User: What is the target?

Advisor: It is a chemotaxis protein from Campylobacterales, possibly just one domain of it. The binder is a nanobody of 114 residues.

User: These are the sequences I have.

Target: MAIDNSSYDSLENTYVKIQEFFDKNQLKAEHSAMIVKHEELAELLESFDVEALEEQSKDINALHKQLDEIKEVSEKIVENLNDVGDSVSSATKVASGLDEVFLKITKIIV

Starting nanobody: QVQLQESGGGLVQAGGSLRLSCAASGSDSTPFIMGWYRQAPGKQREFVAISFFSLTTYAGSVKGRFTISRDNAKNTVYLQMNSLEPEDTAVYYCNVKHNKEQYWGQGTQVTVSA

The predicted pose of the binder on its target:
Amino acid sequence: MAIDNSSYDSLENTYVKIQEFFDKNQLKAEHSAMIVKHEELAELLESFDVEALEEQSKDINALHKQLDEIKEVSEKIVENLNDVGDSVSSATKVASGLDEVFLKITKIIV
Amino acid sequence: QVQLQESGGGLVQAGGSLRLSCAASGSDSTPFIMGWYRQAPGKQREFVAISFFSLTTYAGSVKGRFTISRDNAKNTVYLQMNSLEPEDTAVYYCNVKHNKEQYWGQGTQVTVSA
Repeated sequence: MAIDNSSYDSLENTYVKIQEFFDKNQLKAEHSAMIVKHEELAELLESFDVEALEEQSKDINALHKQLDEIKEVSEKIVENLNDVGDSVSSATKVASGLDEVFLKITKIIV
Repeated sequence: QVQLQESGGGLVQAGGSLRLSCAASGSDSTPFIMGWYRQAPGKQREFVAISFFSLTTYAGSVKGRFTISRDNAKNTVYLQMNSLEPEDTAVYYCNVKHNKEQYWGQGTQVTVSA
């Protein structure tokens, strides 16, 4: 079965887009959660291996659905970065989205 | 490469508490994902708790009674087990996922008497 890395690619794009946000903006205290979780996303990407997950999976269709859900959340994070409204609201939504990604990952690895 | 050493198991009466520890060694970096599983006699090994960054996840049967925590400076994960029930009797195994590898400890026996 061919390996579909689209969830990994989406997470990597989210990482890059958050970094671009940091490069373009003056960071404040309200961005602290976003900064920490951005660093955590970098660690996740170093260990995230779709091929390994598929090899260990007892239900490949459930795994693929879970990976698609992660991709969807990841794409929403990027959309929230583009929010031109309240910067505190945008940072909160991004941090919450990253927590949702991390939570979904824990459900895959149990 | 990674070696795991559990401790803290033993015999306790129902309603009591125990704290398990699992120290990881043989790695230059903090293990990414650390957790606890258990296996009762005649049953399959089952998930108990996992620590992933600042997030924790628990099996439904232990939620509210067990708390996982970690000390990254010591590469050690803990399982605080409160309000223990006879159904918690099992061998508890530490699990670490690091660099796309999975490691298991030798297990520590927890026995909860009525």

Which site are we looking at?

Advisor: A mostly helical surface, formed by target residues from K37 to Q56 and from D99 to V110. It mixes charged side chains, such as E40 and E43, with hydrophobic ones, such as F102 and I109. Numbering runs sequentially along each chain and follows no antibody scheme.

Every verdict on binding here is a prediction, and the structures too are computed rather than measured. Each candidate is compared with the template, the best design so far.

User: What does the substitution F52N do in the nanobody's CDR2?

Advisor: The starting design has no reliable placement on the target, so F52 has no contacts to go by. The candidate underperforms in silico. It also lacks a dependable pose, which leaves the result without a structural explanation.

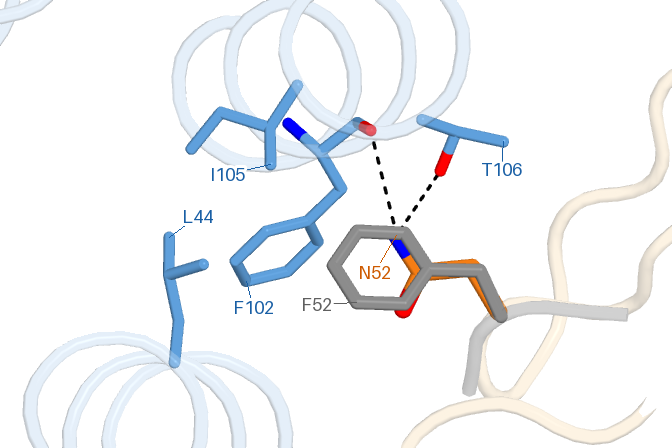
F52N near target L44, F102, I105 and T106, with the old side chain gray, the new one orange and target residues blue. In every panel, a dashed line is a polar contact in that particular model; the description keeps to bonds found in a majority of the models.

User: What about L55V, in the same loop?

Advisor: The contacts of L55 are equally unknown. This candidate outperforms the starting design in silico and becomes the template. A defined pose emerges, with V55 against target D99, F102 and L103. Valine is shorter than leucine and branches closer to the backbone, which may let the loop settle against the helix.

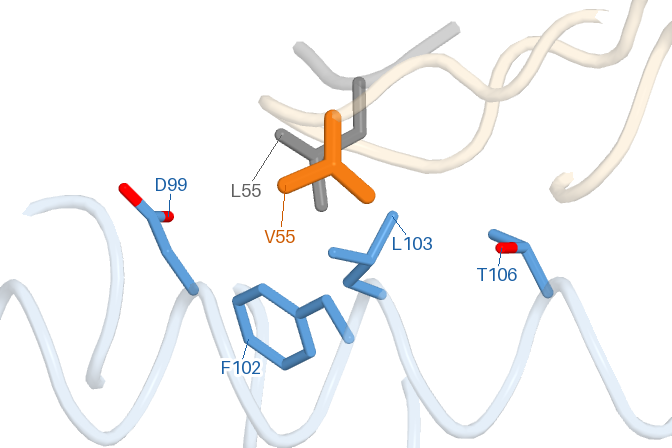
L55V with target D99, F102, L103 and T106.

User: And S54Y, next door?

Advisor: In the template, binder S54 hydrogen-bonds to target K37, E40 and D99. With tyrosine, the candidate underperforms by a wide margin in silico, and its placement becomes uncertain. Tyrosine carries its hydroxyl at the far end of a ring, probably too far out for those charged partners.

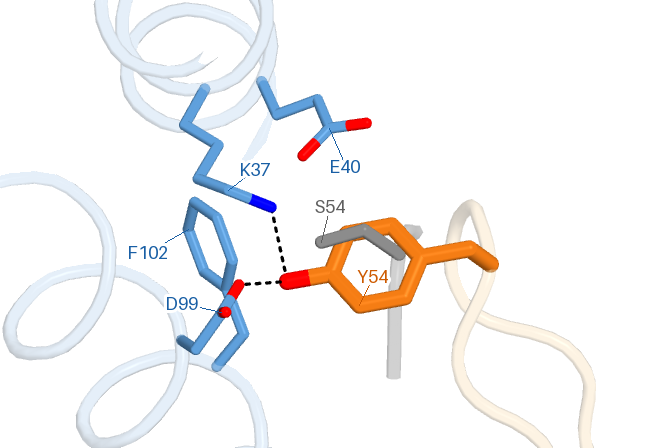
S54Y with target K37, E40, D99 and F102.

User: How does S54T compare?

Advisor: It replaces the same hydrogen-bonding serine with a residue that has a hydroxyl at the same reach. In silico it underperforms the template, and no clear pose remains. The added methyl group may crowd the spot or turn the hydroxyl away.

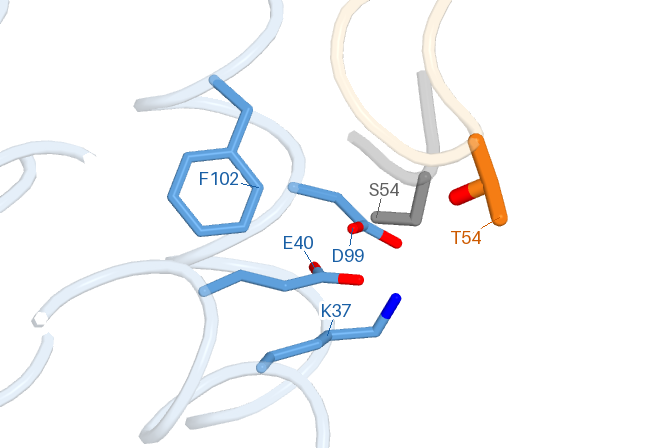
S54T with target K37, E40, D99 and F102.

User: What happens with F53L?

Advisor: Binder F53, also in CDR2, lies against target E40, E43 and F102, spanning both stretches of the site. The leucine candidate underperforms in silico and cannot be placed reliably. Leucine is still hydrophobic, so the loss may reflect the missing flat ring.

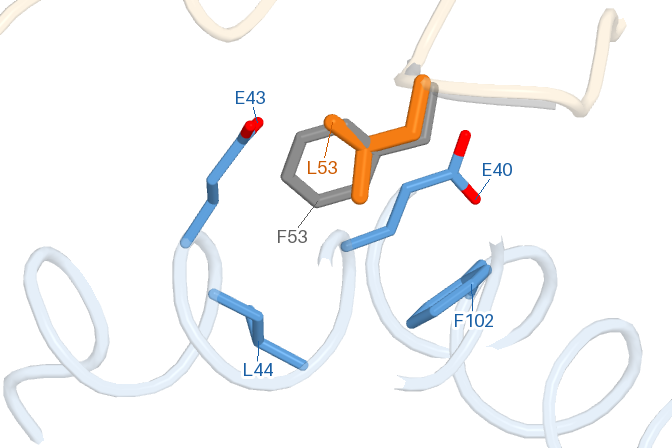
F53L with target E40, E43, L44 and F102.

User: And T57S?

Advisor: T57, further along CDR2, hydrogen-bonds to target T106. The candidate roughly matches the template in silico and is not carried forward. S57 only grazes target L103 and T106, suggesting that neither threonine's methyl group nor that particular bond matters much.

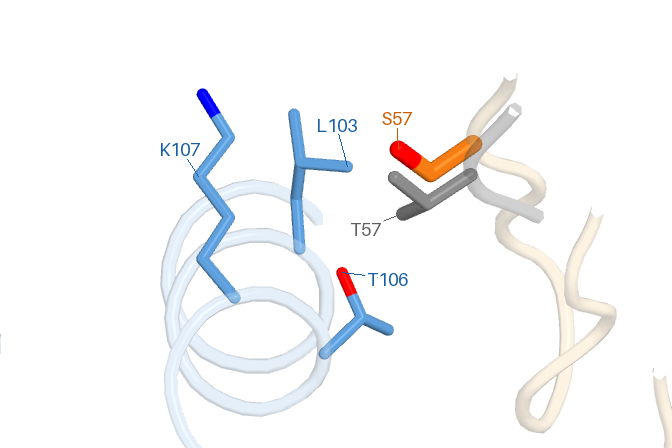
T57S with target L103, T106 and K107.

User: What if I50L and S54T come together?

Advisor: Binder I50, in CDR2, rests on target T106, I109 and V110, while S54 bonds to K37, E40 and D99. The pair underperforms in silico, leaving no trustworthy pose. S54T is already unfavorable alone, so this says little about I50L.

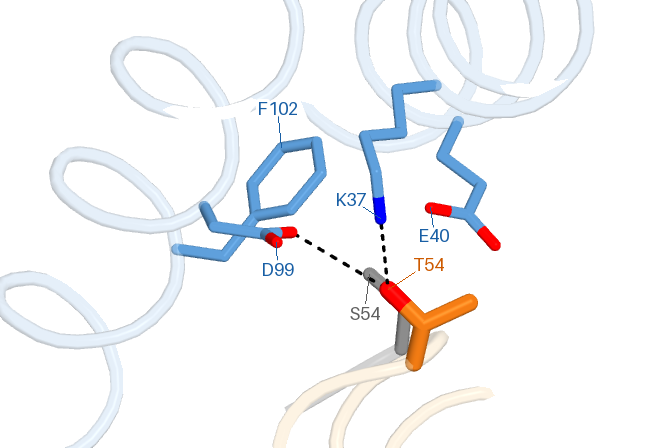
S54T, one of the two substitutions, with target K37, E40, D99 and F102.

User: How does S54W fare?

Advisor: Tryptophan takes the place of the serine that links target K37, E40 and D99. The candidate falls far short in silico, underperforming the template and losing its defined pose. As with tyrosine, a large ring probably has no room among these charged side chains.

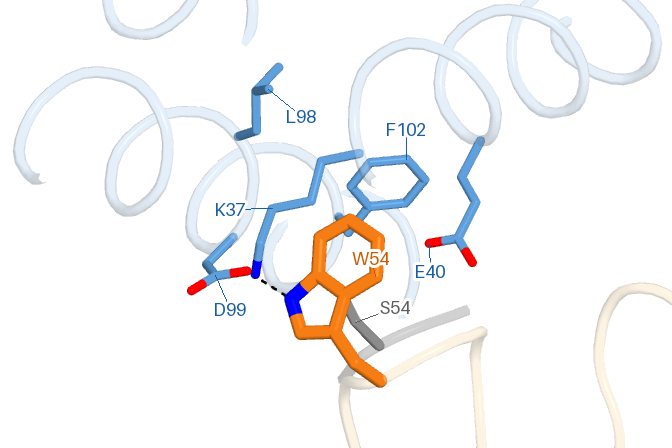
S54W with target K37, E40, L98, D99 and F102.

User: What about T57I?

Advisor: This swaps the hydroxyl that bonds to target T106 for an ethyl group. In silico, the candidate underperforms, with no convincing placement. Since serine is tolerated, the difficulty may be extra hydrophobic bulk at a position that prefers something polar.

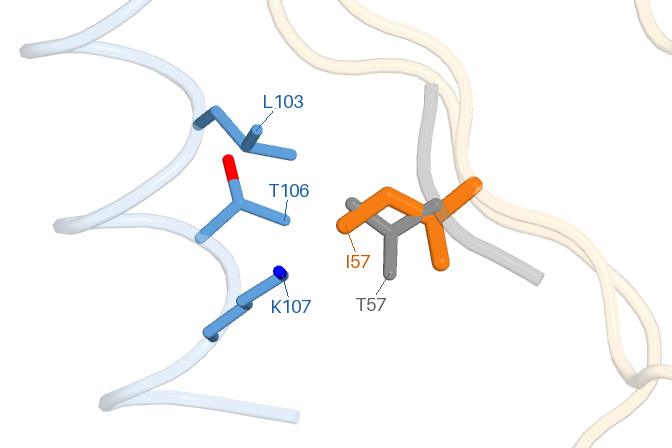
T57I with target L103, T106 and K107.

User: And I50L combined with F53K?

Advisor: I50 contacts target T106, I109 and V110, and F53 contacts E40, E43 and F102. Together the substitutions underperform in silico, and the pose is unresolved. Lysine could in principle pair with the glutamates, but it gives up the ring beside F102. Neither substitution is tested alone, so the cost cannot be assigned.

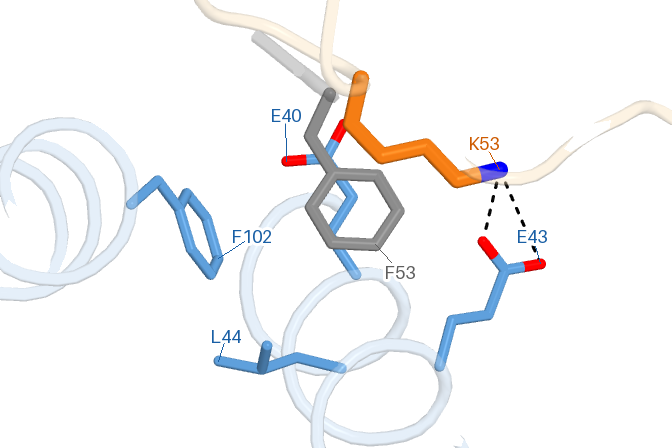
F53K, one of the two substitutions, with target E40, E43, L44 and F102.

User: What does S54G do?

Advisor: It removes the side chain at the position bonded to target K37, E40 and D99. The glycine candidate underperforms in silico and has no settled pose. Crowding cannot explain this, so the lost hydroxyl or a floppier loop is a likelier cause. On this template, serine appears to balance small size with polarity.

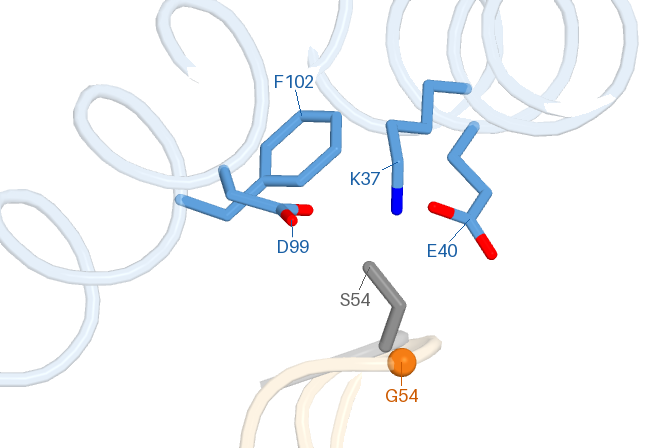
S54G with target K37, E40, D99 and F102.

User: And F53W?

Advisor: The phenyl ring against target E40, E43 and F102 becomes a larger indole. This underperforms the template in silico, again without a reliable placement. Taken with leucine, it suggests that the space suits phenylalanine's particular size and shape.

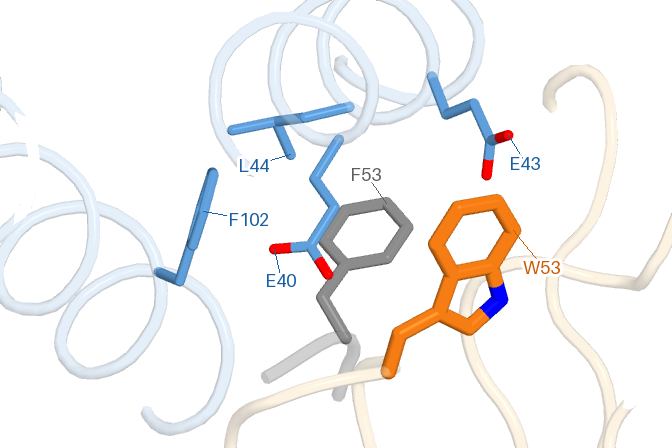
F53W with target E40, E43, L44 and F102.

User: Back at position 52, what about F52V?

Advisor: In the template, binder F52 sits against target F102, I105 and T106. The valine candidate outperforms it in silico and takes over as the template, now carrying L55V and F52V. V52 touches only T106, and binder S54 loses its hydrogen bonds to target K37 and D99, so the contacts do not explain the gain. A compact hydrophobic residue may simply fit more easily, whereas the polar asparagine, tried on the starting design, does not help.

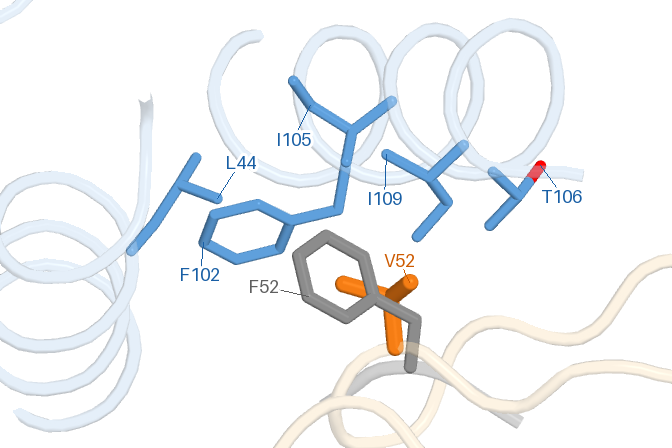
F52V with target L44, F102, I105, T106 and I109.

User: What comes of F32L together with E101Q?

Advisor: Binder F32, in CDR1, leans on target E43, L44 and S47. Binder E101, in CDR3, makes no consistent contact. This candidate outperforms the template by a large margin in silico, and both substitutions are carried forward.

L32 just brushes target E43, and Q101 still has no lasting partner. The new contacts are elsewhere: binder V52 reaches target F102, binder T57 rests on T106, and binder H98 hydrogen-bonds to E43. A smaller residue at 32 may let the loops reseat, and removing a negative charge may ease the approach to an acidic surface. Neither can be credited separately.

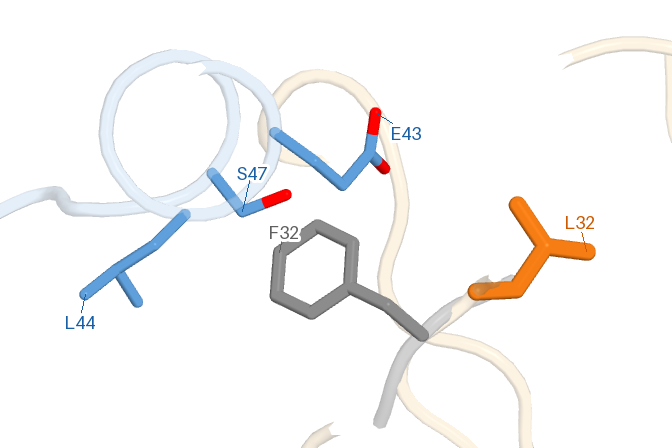
F32L, one of the two substitutions, with target E43, L44 and S47.

User: What about T30I, also in CDR1?

Advisor: T30 has only a glancing contact with target E43. In silico, the candidate underperforms heavily. I30 finds no stable partner, and the binder loses the contacts of V52 with target F102 and of T57 with T106, along with a backbone-to-backbone hydrogen bond between its K100 and target E46. Such scattered losses suggest that position 30 affects the loop's shape or how the whole nanobody sits.

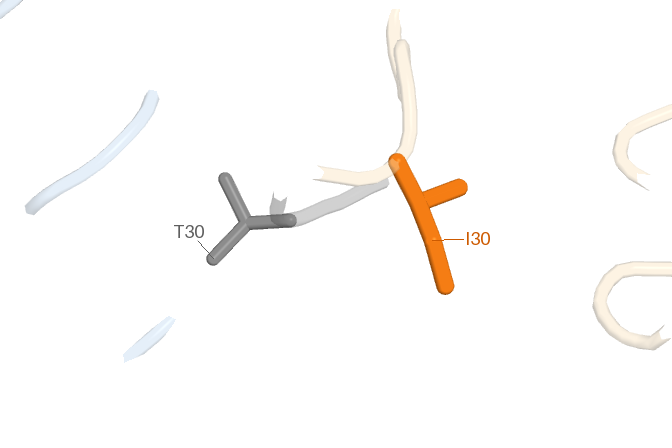
T30I, with the old binder laid onto the new pose and no target residue close enough to be drawn.

User: And I33P with K100R?

Advisor: Binder I33, in CDR1, lightly touches target L44 and I109. Binder K100, in CDR3, makes that backbone bond with E46 and lies against S47 and D49. The combination greatly underperforms in silico, and no credible pose survives. Proline could distort the backbone, or arginine's broader tip could fit poorly, but the two effects are not separated.

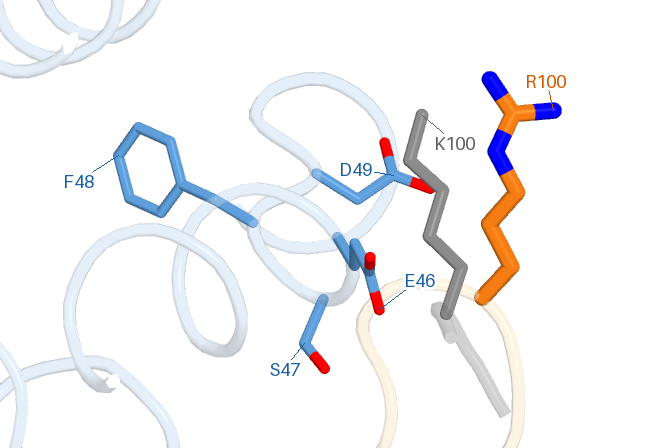
K100R with target E46, S47, F48 and D49, the variant laid onto the earlier design's pose.

User: How does F53L behave on the current template?

Advisor: F53 now contacts target L44 as well as E40, E43 and F102. Here leucine underperforms severely in silico, and the placement is again uncertain. The larger penalty is consistent with the ring being more central to this interface.

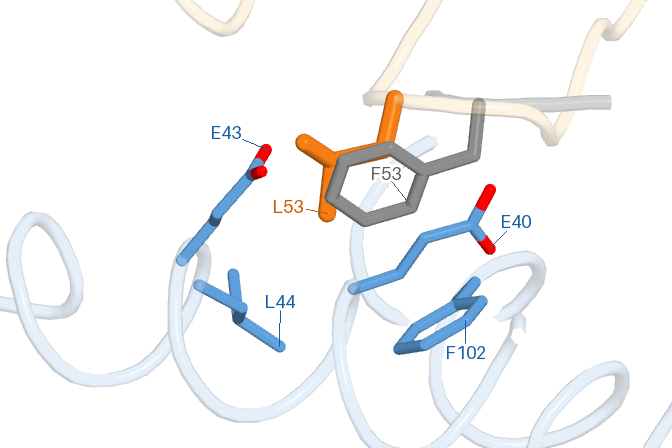
F53L on the current template, with target E40, E43, L44 and F102.

User: What does T57N do?

Advisor: At this stage, binder T57 rests on target T106 and hydrogen-bonds to K107. The asparagine candidate outperforms the template in silico and replaces it. N57 stays against T106 but lacks the bond to K107, so the contacts offer no clear reason. The result does fit the earlier hint that this position prefers polar side chains.

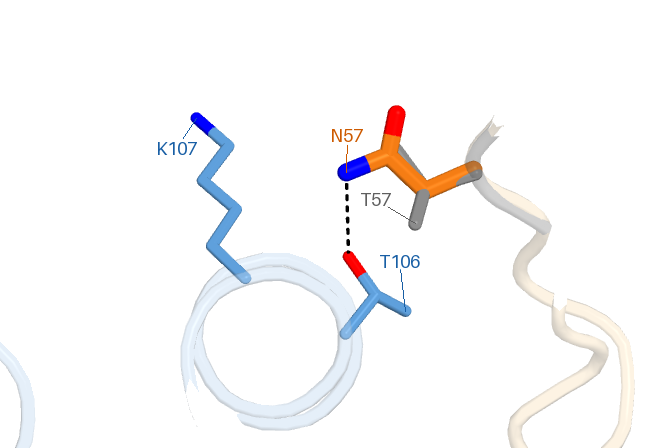
T57N with target T106 and K107.

User: Which design is best overall?

Advisor: The one carrying F32L, F52V, L55V, T57N and E101Q. It far outperforms the starting nanobody in silico and has a confidently predicted interface.

Final sequence: QVQLQESGGGLVQAGGSLRLSCAASGSDSTPLIMGWYRQAPGKQREFVAISVFSVTNYAGSVKGRFTISRDNAKNTVYLQMNSLEPEDTAVYYCNVKHNKQQYWGQGTQVTVSA

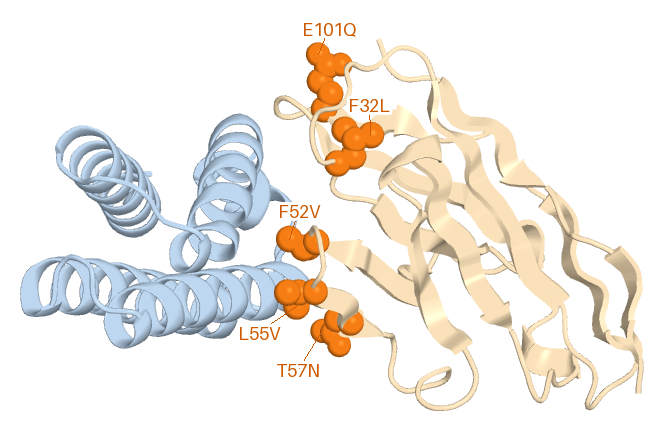
The final complex, with the target pale blue, the binder pale orange and the side chains that differ from the start as orange spheres.

User: So what does this target want from a binder?

Advisor: The predictions favor a compact, largely hydrophobic CDR2. Phenylalanine at binder position 53 bridges target E40, E43, L44 and F102. Valines at 52 and 55 both meet target F102 and T106, with V52 also reaching I105 and V55 reaching D99 and L103. Binder I50 covers target T106, I109 and V110, assisted by binder I33 and K97 on I109 and framework F47 on V110. Position 57 favors a modest polar residue, with asparagine preferred.

On the other stretch, binder P31 meets target E40, H98 hydrogen-bonds to E43, N99 makes a backbone hydrogen bond with S47, and K100 lies against S47 and D49. The predictions also favor L32 and Q101 as a pair, and serine over every replacement tried at 54, although S54 is not among the final contacts.

They argue against large rings at 54, leucine or tryptophan at 53, asparagine at 52, isoleucine at 30 or 57, and I33P combined with K100R. At this site, the fit of a side chain appears to count for more than its size or how many residues it touches.